The target was an anti-sigma factor antagonist from Pseudomonadota, or possibly one domain of it. Its binding site was a largely helical surface bordered by loops.

Target sequence: MKLNHKDFNGARLVTVCEDRIDAVCAIQFKDEMRKLTDEGPNRVVLDMSQVQFLDSSGLGAVVAVLKAKKSEQSLELASLQPAVHKVFRLTRMDTVFSIHDDATAAIESVANAS

Starting nanobody (VHH) sequence: QVQLQESGGGLVQPGGSLRLSCAASGFTINTSVMYWVRQAPEKGLEWVSTIMARIGFEYYADSVKGRFTVSRDNAKNTLYLQMNSLKPEDAAQYYCAKLRESPDGPVEEYRGQGTQVTVSS

Computed backbone of the complex, before any changes:
């Protein structure tokens, strides 16, 4: 599981550099995300633009990262492909997360977030 | 084969309680993302609750929060929906569902036949 990150405008952009988050890599994803969220800005935006497939284990891993965060921190999602977005919509996890159309726009527009 | 069978519906008075059951076969509830939806005659499907048992995560629609509780019995591979303080607006056909993910196909859901909840004075 490869995750890249950069910090911009008080937020950390984490990019998933894999085409899948599934049962094979869900534990590693969770562990790597915890490292990236333990030190750094409170706002984390996860760029999922490369992710083509997300199963129940992958969804559980993303939600587990959210559950493990401190109350002052946020985990937001961005650039979900249609099939992946449907997983969130069916389970109404789309109301648990803030989901942006574009990861770069989300990071650049932090001053306008309400 | 994946199968879901809801039961436990019935007629109750406002303020009453019911517990719905969702018996599952062909997969393990503990490792799945499960959810409850309901459908009233004049409305489309309304999401009620999602449970991710392995990570201890439960999430509820605002309209049922504090009144409904989801739980499971892993030995029986059965999901439950405890519904308390029932209101007329809770009357609906209730379904349990799980995600059906295919590596190369569209995301779909498995949904049972449903069980009817009627709330009348």
């Amino acid at each position: 599981m490869k995750l890249n990150h950069k910090d911009f405008n008080g937020a950390r952009l984490v990019t998933v550099c894999e085409d899948r988050i599934d049962a094979v890599c869900a534990i590693q994803f969770k562990d790597e995300m915890r490292k990236l969220t333990d030190e750094g800005p409170n706002r984390v935006v996860l760029d999922m633009s490369q992710v083509q497939f997300l199963d129940s284990s992958g969804l559980g891993a993303v939600v587990a990262v959210l559950k493990a965060k401190k109350s002052e921190q946020s985990l937001e999602l961005a650039s979900l492909q249609p099939a992946v977005h449907k997983v969130f919509r069916l389970t109404r996890m789309d109301t648990v997360f803030s989901i942006h159309d574009d990861a770069t726009a989300a990071i650049e527009s932090v001053a306008n977030a309400s | 084969q994946v199968q879901l069978q809801e039961s436990g519906g019935g007629l109750v008075q406002p303020g009453g309680s019911l517990r719905l059951s969702c018996a599952a076969s062909g997969f393990t509830i503990n490792t799945s993302v499960m959810y409850w939806v309901r459908q009233a005659p004049e409305k489309g499907l309304e999401w009620v609750s999602t449970i991710m048992a392995r990570i201890g995560f439960e999430y509820y629609a605002d309209s049922v929060k504090g009144r409904f509780t989801v739980s499971r019995d892993n030995a029986k591979n059965t999901l439950y929906l405890q519904m308390n303080s029932l209101k007329p607006e809770d009357a609906a056909q209730y379904y349990c569902a799980k995600l059906r993910e295919s590596p190369d196909g569209p995301v779909e859901e498995y949904r049972g036949q449903g069980t009817q909840v009627t709330v009348s004075s």

The site combined nonpolar target residues, including Phe53, Leu59, Val63, Val87, Leu90 and Met93, with polar ones such as Asp55, Ser56, Lys67, Lys86 and Thr91. Numbering here is sequential along each chain and follows no antibody scheme. All structures and binding outcomes were computed predictions, not measurements.

Step 1 applied p.Phe57Glu/p.Leu99Asp to the binder. Phe57 in CDR2 had rested against target Val63, Lys67 and Met93, and Leu99 in CDR3 against target Leu90 and Thr91. The variant was predicted to reduce affinity greatly relative to the start. No reliable complex emerged, plausibly because two carboxylates had replaced nonpolar side chains on a mostly hydrophobic surface.

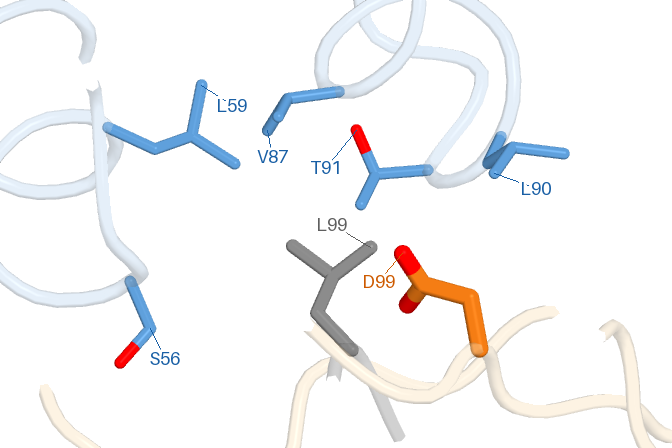
Binder p.Leu99Asp is shown with the old side chain gray, the new one orange, and target Ser56, Leu59, Val87, Leu90 and Thr91 blue. Dashes in these pictures mark polar contacts in a single prediction; some don't hold up in repeat predictions, and the text doesn't count them.

Step 2 was p.Thr50Ser/p.Leu99Thr. Thr50 in CDR2 had hydrogen-bonded to the target's Thr91 backbone and touched its Met93, while Leu99 had met target Leu90 and Thr91. Once these changes were made, the predicted interaction stayed about the same, and the starting design was retained. Ser50 kept the hydrogen bond and Thr99 still reached target Leu90, which may have sufficed as neighboring contacts shifted.

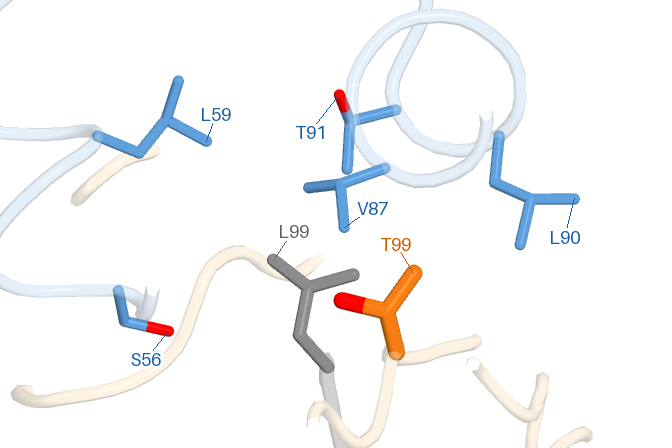
Binder p.Leu99Thr is shown with target Ser56, Leu59, Val87, Leu90 and Thr91.

Step 3 introduced p.Thr31Asp/p.Glu101Val. Thr31 in CDR1 had only grazed target Ser56, whereas Glu101 in CDR3 had hydrogen-bonded to that serine and lain against target Asp55. The prediction was favorable, and this became the best design so far. Asp31 made no stable contact, and Val101 packed against target Phe53 and Asp55. Removing an acid beside an acid while adding nonpolar contact probably outweighed the lost hydrogen bonds, although neither change was tested alone.

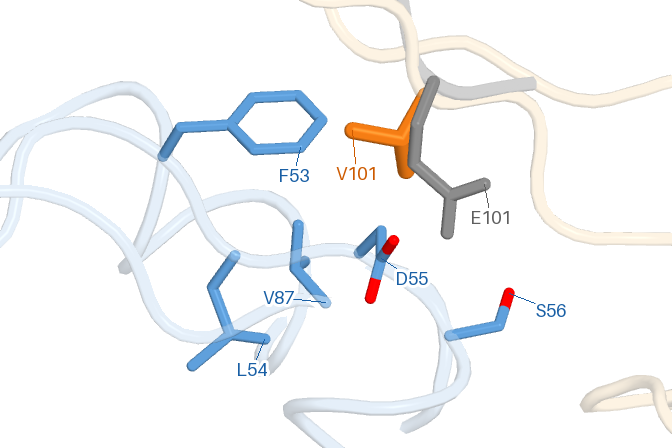
Binder p.Glu101Val is shown with target Phe53, Leu54, Asp55, Ser56 and Val87.

In step 4, p.Thr50Glu/p.Ser102Gly replaced the threonine bonded to the target's Thr91 backbone and a CDR3 serine that brushed target Phe53. The complex was expected to form far less readily than with the best design so far. Glu50 touched target Thr91 without the hydrogen bond, binder Tyr35 lost contact with that threonine, and Gly102 remained peripheral. A long, charged side chain may have fitted poorly where a small hydroxyl had served, and glycine may have loosened CDR3.

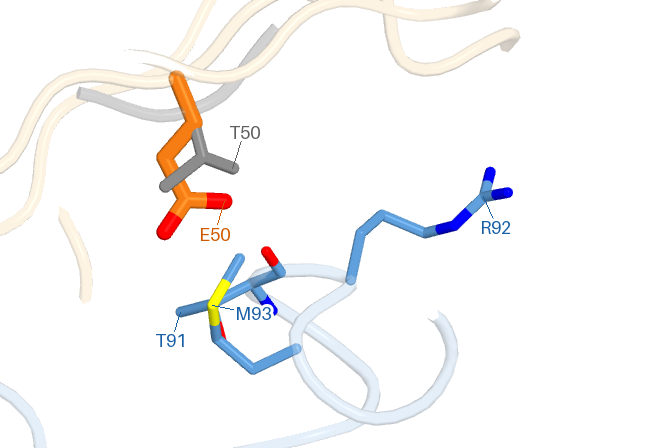
Binder p.Thr50Glu is shown with target Thr91, Arg92 and Met93.

Step 5 made p.Ile55Leu/p.Glu58Asp in CDR2. Ile55 had covered target Gly60, Val63 and Ala64, its backbone bonding to target Lys67, while Glu58 had no lasting contact. The changes seemed to hurt predicted binding badly. Leu55 no longer reached target Ala64, and binder Gly56 lost its own backbone bond to target Lys67. Different branching may have shifted the loop, though an indirect effect of Asp58 remained possible.

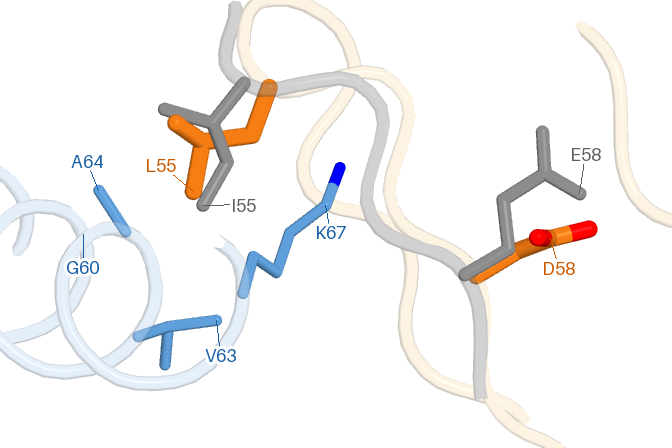
Binder p.Ile55Leu/p.Glu58Asp is shown with target Gly60, Val63, Ala64 and Lys67.

Step 6 was p.Ile55Tyr/p.Val101Tyr, replacing the isoleucine over target Gly60, Val63 and Ala64 and the valine beside target Phe53 and Asp55. Modelled affinity fell sharply. Tyr101 added target Leu54, Ser56 and Val87, hydrogen-bonding to the serine, but Tyr55 gave up target Val63, and both backbone bonds to target Lys67 disappeared. The wider CDR3 contact apparently could not offset a disturbed CDR2, or was itself a strained fit.

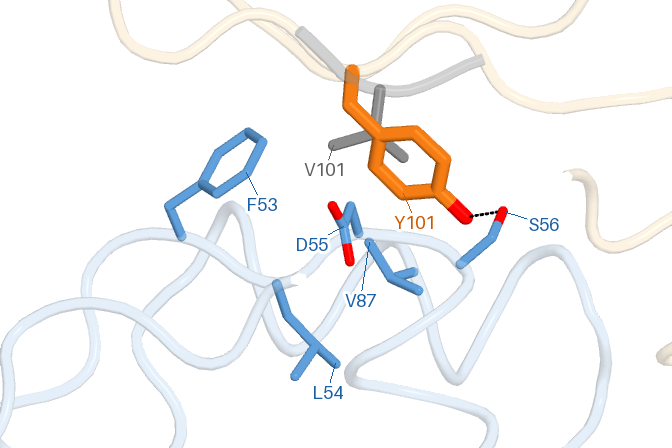
Binder p.Val101Tyr is shown with target Phe53, Leu54, Asp55, Ser56 and Val87.

Step 7 brought p.Tyr35Thr/p.Leu99Ile. Tyr35 in CDR1 and Leu99 had both leaned on target Leu90 and Thr91. With these changes, the computed interaction was severely undermined. Ile99 kept both contacts, but Thr35 scarcely reached target Leu90. Loss of the aromatic ring was the likelier cause, although the pair did not isolate it.

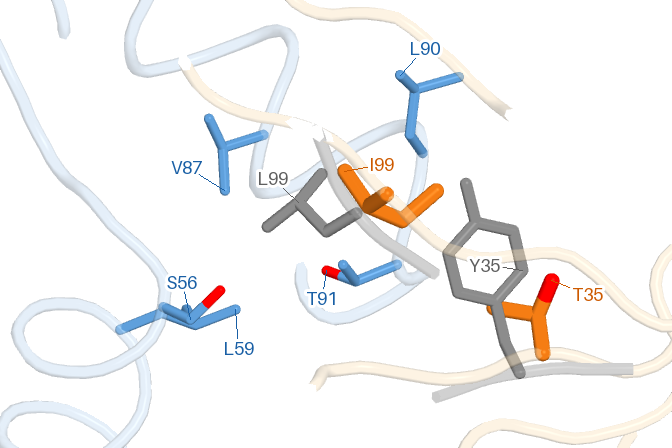
Binder p.Tyr35Thr/p.Leu99Ile is shown with target Ser56, Leu59, Val87, Leu90 and Thr91.

Step 8 was p.Val33Ala/p.Tyr59Ala. Val33 in CDR1 had contacted target Ser56, Leu59 and Thr91. Tyr59 in CDR2 had lain on target Met93 and Val96 and hydrogen-bonded to target Thr95. The prediction showed essentially no effect, and the changes were not kept. Both alanines made only faint contact, while binder Phe57 picked up target Val96. That may have compensated in part, but the contacts did not fully explain the tolerance.

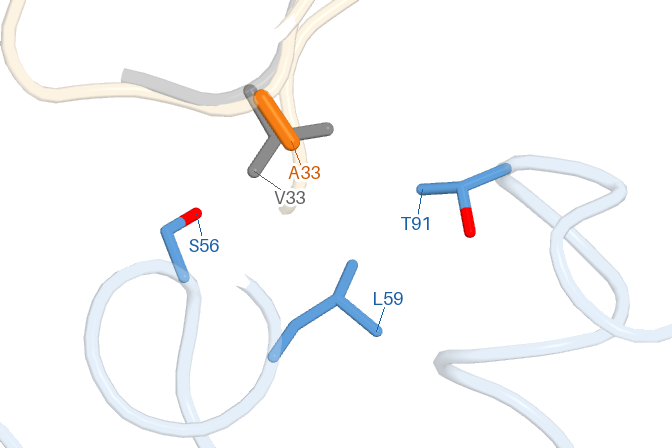
Binder p.Val33Ala is shown with target Ser56, Leu59 and Thr91.

In step 9, p.Val33Met/p.Ser102Trp replaced the valine against target Ser56, Leu59 and Thr91 and the serine skimming target Phe53. The complex was predicted to form much less readily. Met33 exchanged target Ser56 for Met93, and Trp102 still hardly touched target Phe53. The contacts offered no clear explanation, though either larger residue might have crowded its surroundings.

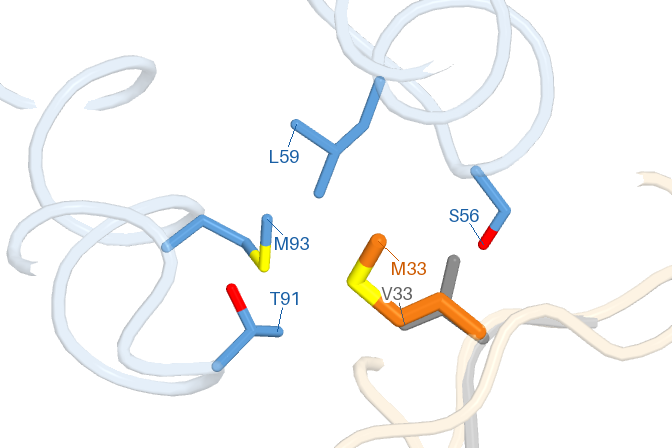
Binder p.Val33Met is shown with target Ser56, Leu59, Thr91 and Met93.

Step 10 introduced p.Ile55Thr/p.Val101Trp. Ile55 had spanned target Gly60, Val63 and Ala64, and Val101 had met target Phe53 and Asp55. The pair appeared to do great harm to modelled binding. Thr55 kept its backbone bond to target Lys67 but packed only against target Gly60. Trp101 spread over target Leu54, Asp55, Ser56 and Val87, while both it and binder Pro103 lacked the earlier contact with target Phe53. Reduced nonpolar packing at either patch could have been responsible.

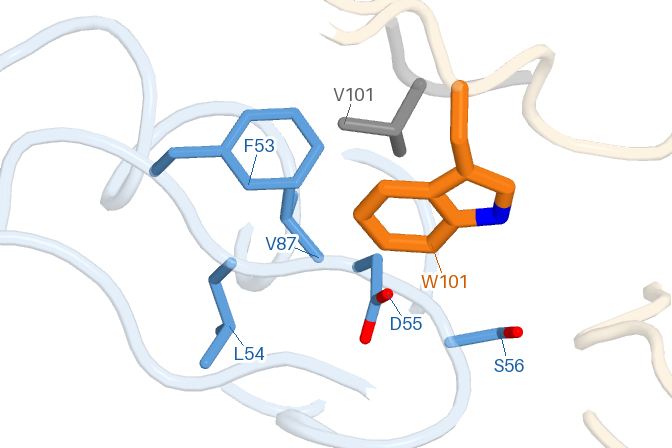
Binder p.Val101Trp is shown with target Phe53, Leu54, Asp55, Ser56 and Val87.

Step 11 was p.Ile55Arg/p.Tyr59Phe. Ile55 had engaged target Gly60, Val63, Ala64 and Lys67, and Tyr59 had engaged target Met93, Thr95 and Val96. The variant was predicted to be roughly affinity-neutral and was not carried forward. Arg55 lost the isoleucine's contacts and sat near the like-charged target Lys30, while Phe59 covered target Val63, Lys67, Met93 and Val96. This broader aromatic packing may have balanced the losses, which included both backbone bonds to target Lys67.

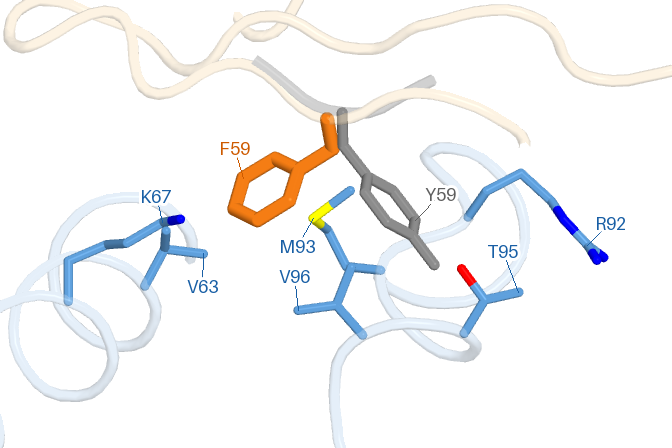
Binder p.Tyr59Phe is shown with target Val63, Lys67, Arg92, Met93, Thr95 and Val96.

Step 12 made p.Val33Lys/p.Leu99Asp. Both original residues had touched target Thr91, with Val33 also on target Ser56 and Leu59, and Leu99 on target Leu90. Once they were replaced, the predicted interaction was drastically weakened. The binder could not be placed with confidence, probably reflecting the cost of burying charges in the middle of the interface.

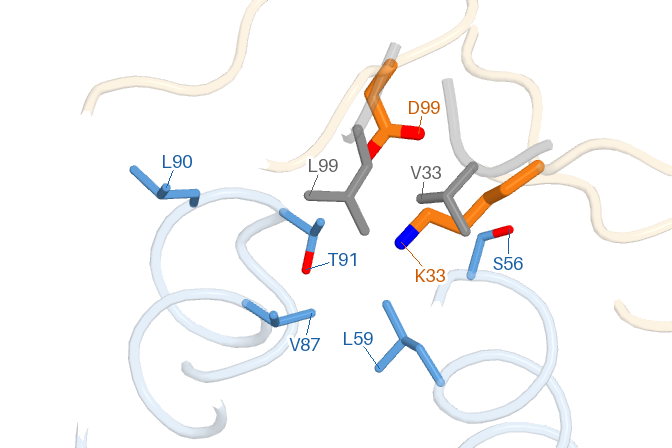
Binder p.Val33Lys/p.Leu99Asp is shown with target Ser56, Leu59, Val87, Leu90 and Thr91.

Step 13 was p.Met52Ile/p.Val107Pro. Met52 in CDR2 had contacted target Leu59, Val63 and Met93. Val107 in CDR3 had sat on target Ala83, Lys86 and Val87, with a backbone bond to the lysine. The computed effect was favorable, and both changes entered the best design so far. Ile52 settled against target Gly60 and Val63, and Pro107 preserved all the valine's contacts. Either of these less flexible residues may have helped hold its loop in the bound shape.

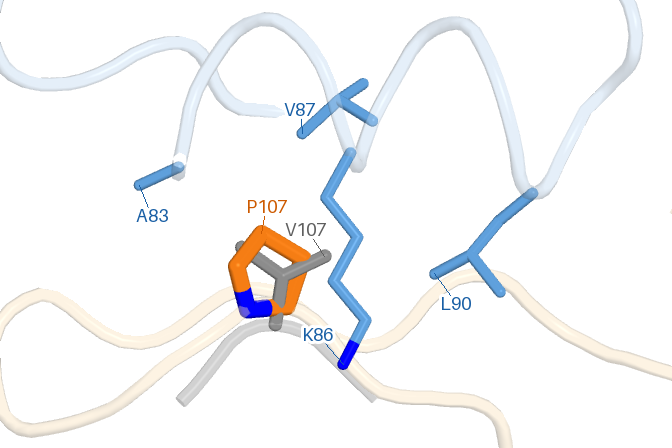
Binder p.Val107Pro is shown with target Ala83, Lys86, Val87 and Leu90.

In step 14, p.Tyr35Asp/p.Pro107Leu replaced the tyrosine on target Leu90 and Thr91 and the proline on target Ala83, Lys86 and Val87. The complex was expected to form far less readily, and no dependable arrangement was found. Exchanging a ring for a charge beside target Leu90 was a plausible cause, perhaps compounded by losing the proline's restraint.

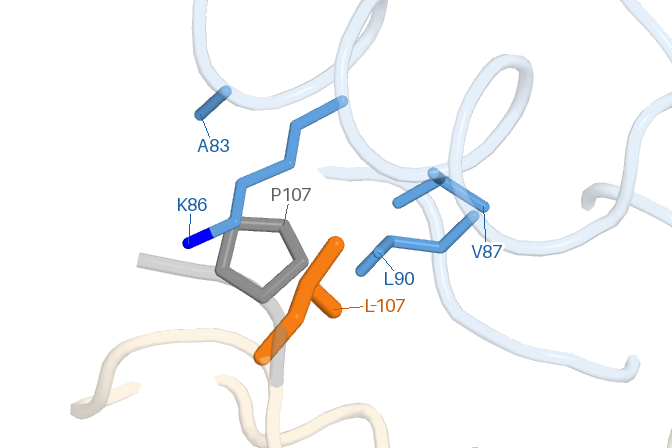
Binder p.Pro107Leu is shown with target Ala83, Lys86, Val87 and Leu90.

Step 15 brought p.Phe57Ile/p.Ser102Gly. Phe57 had by then been resting on target Val63 and Met93, with Ser102 at the fringe of target Phe53. The changes seemed to hurt predicted binding. Ile57 kept target Val63 but traded Met93 for Lys67, and the hydrogen bonds from binder Gly56 and Tyr59 were lost. Gly102 stayed marginal, while binder Pro103 left target Phe53. Poorer coverage of the methionine or a looser CDR3 could have accounted for the decline.

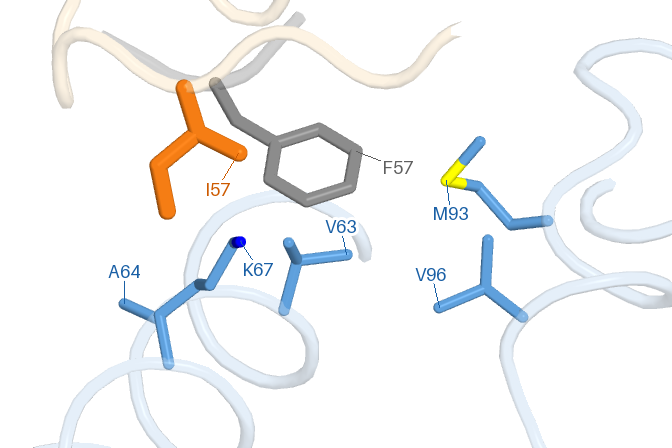
Binder p.Phe57Ile is shown with target Val63, Ala64, Lys67, Met93 and Val96.

Step 16 was p.Tyr59Phe/p.Glu108Gly. Tyr59 had contacted target Met93 and Val96 and bonded to target Thr95, while Glu108 in CDR3 had just brushed target Leu90. The variant was predicted to enhance affinity and was kept. Phe59 gave up the hydrogen bond and lay against target Arg92, Met93 and Val96. Binder Ile52 gained contact with target Met93 as Thr50 lost it, and Gly108 remained peripheral. More nonpolar surroundings may have suited the methionine, though removing the glutamate could also have contributed.

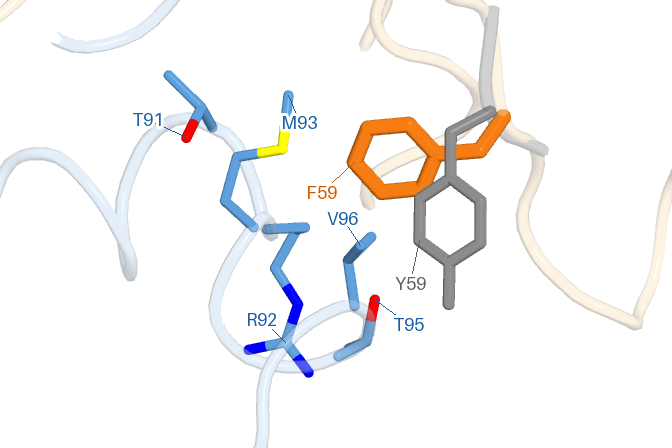
Binder p.Tyr59Phe is shown with target Thr91, Arg92, Met93, Thr95 and Val96.

The design from step 16 was the best overall, carrying p.Thr31Asp/p.Met52Ile/p.Tyr59Phe/p.Glu101Val/p.Val107Pro/p.Glu108Gly. It was predicted to bind far better than the start, with a confidently modelled interface.

Final sequence: QVQLQESGGGLVQPGGSLRLSCAASGFTINDSVMYWVRQAPEKGLEWVSTIIARIGFEFYADSVKGRFTVSRDNAKNTLYLQMNSLKPEDAAQYYCAKLRVSPDGPPGEYRGQGTQVTVSS

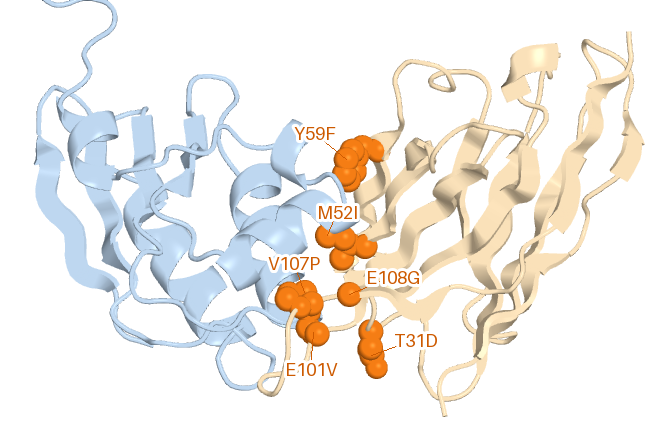
The whole final complex is shown with the target pale blue, the binder pale orange, and side chains that differ from the start as orange spheres.

The predictions favored a largely nonpolar binder face, although every change was made in a pair, so preferences at single positions remained inferences. At the center, they favored aromatic Tyr35 and uncharged Leu99 over target Leu90 and Thr91, a small residue at binder position 33, and a small hydroxyl at position 50 for the target's Thr91 backbone. Framework Trp47, against target Arg92, was never varied.

In CDR2, the favored arrangement set Ile52 and Ile55 over target Gly60 and Val63, with backbone bonds to target Lys67, and Phe57 and Phe59 around target Met93 and Val96. A hydrogen bond to target Thr95 appeared dispensable. In CDR3, it placed compact Val101 and Pro103 against target Phe53, and Pro107 on target Ala83, Lys86 and Val87.

The predictions disfavored designs with charge at binder positions 33, 35, 50, 57 or 99, large aromatics at 101 or 102, glycine at 102, or no ring at 35 or 57. Replacing Ile55 was tolerated only when arginine arrived together with Phe59. Overall, predicted binding favored nonpolar side chains matched in size and shape to each patch over added bulk.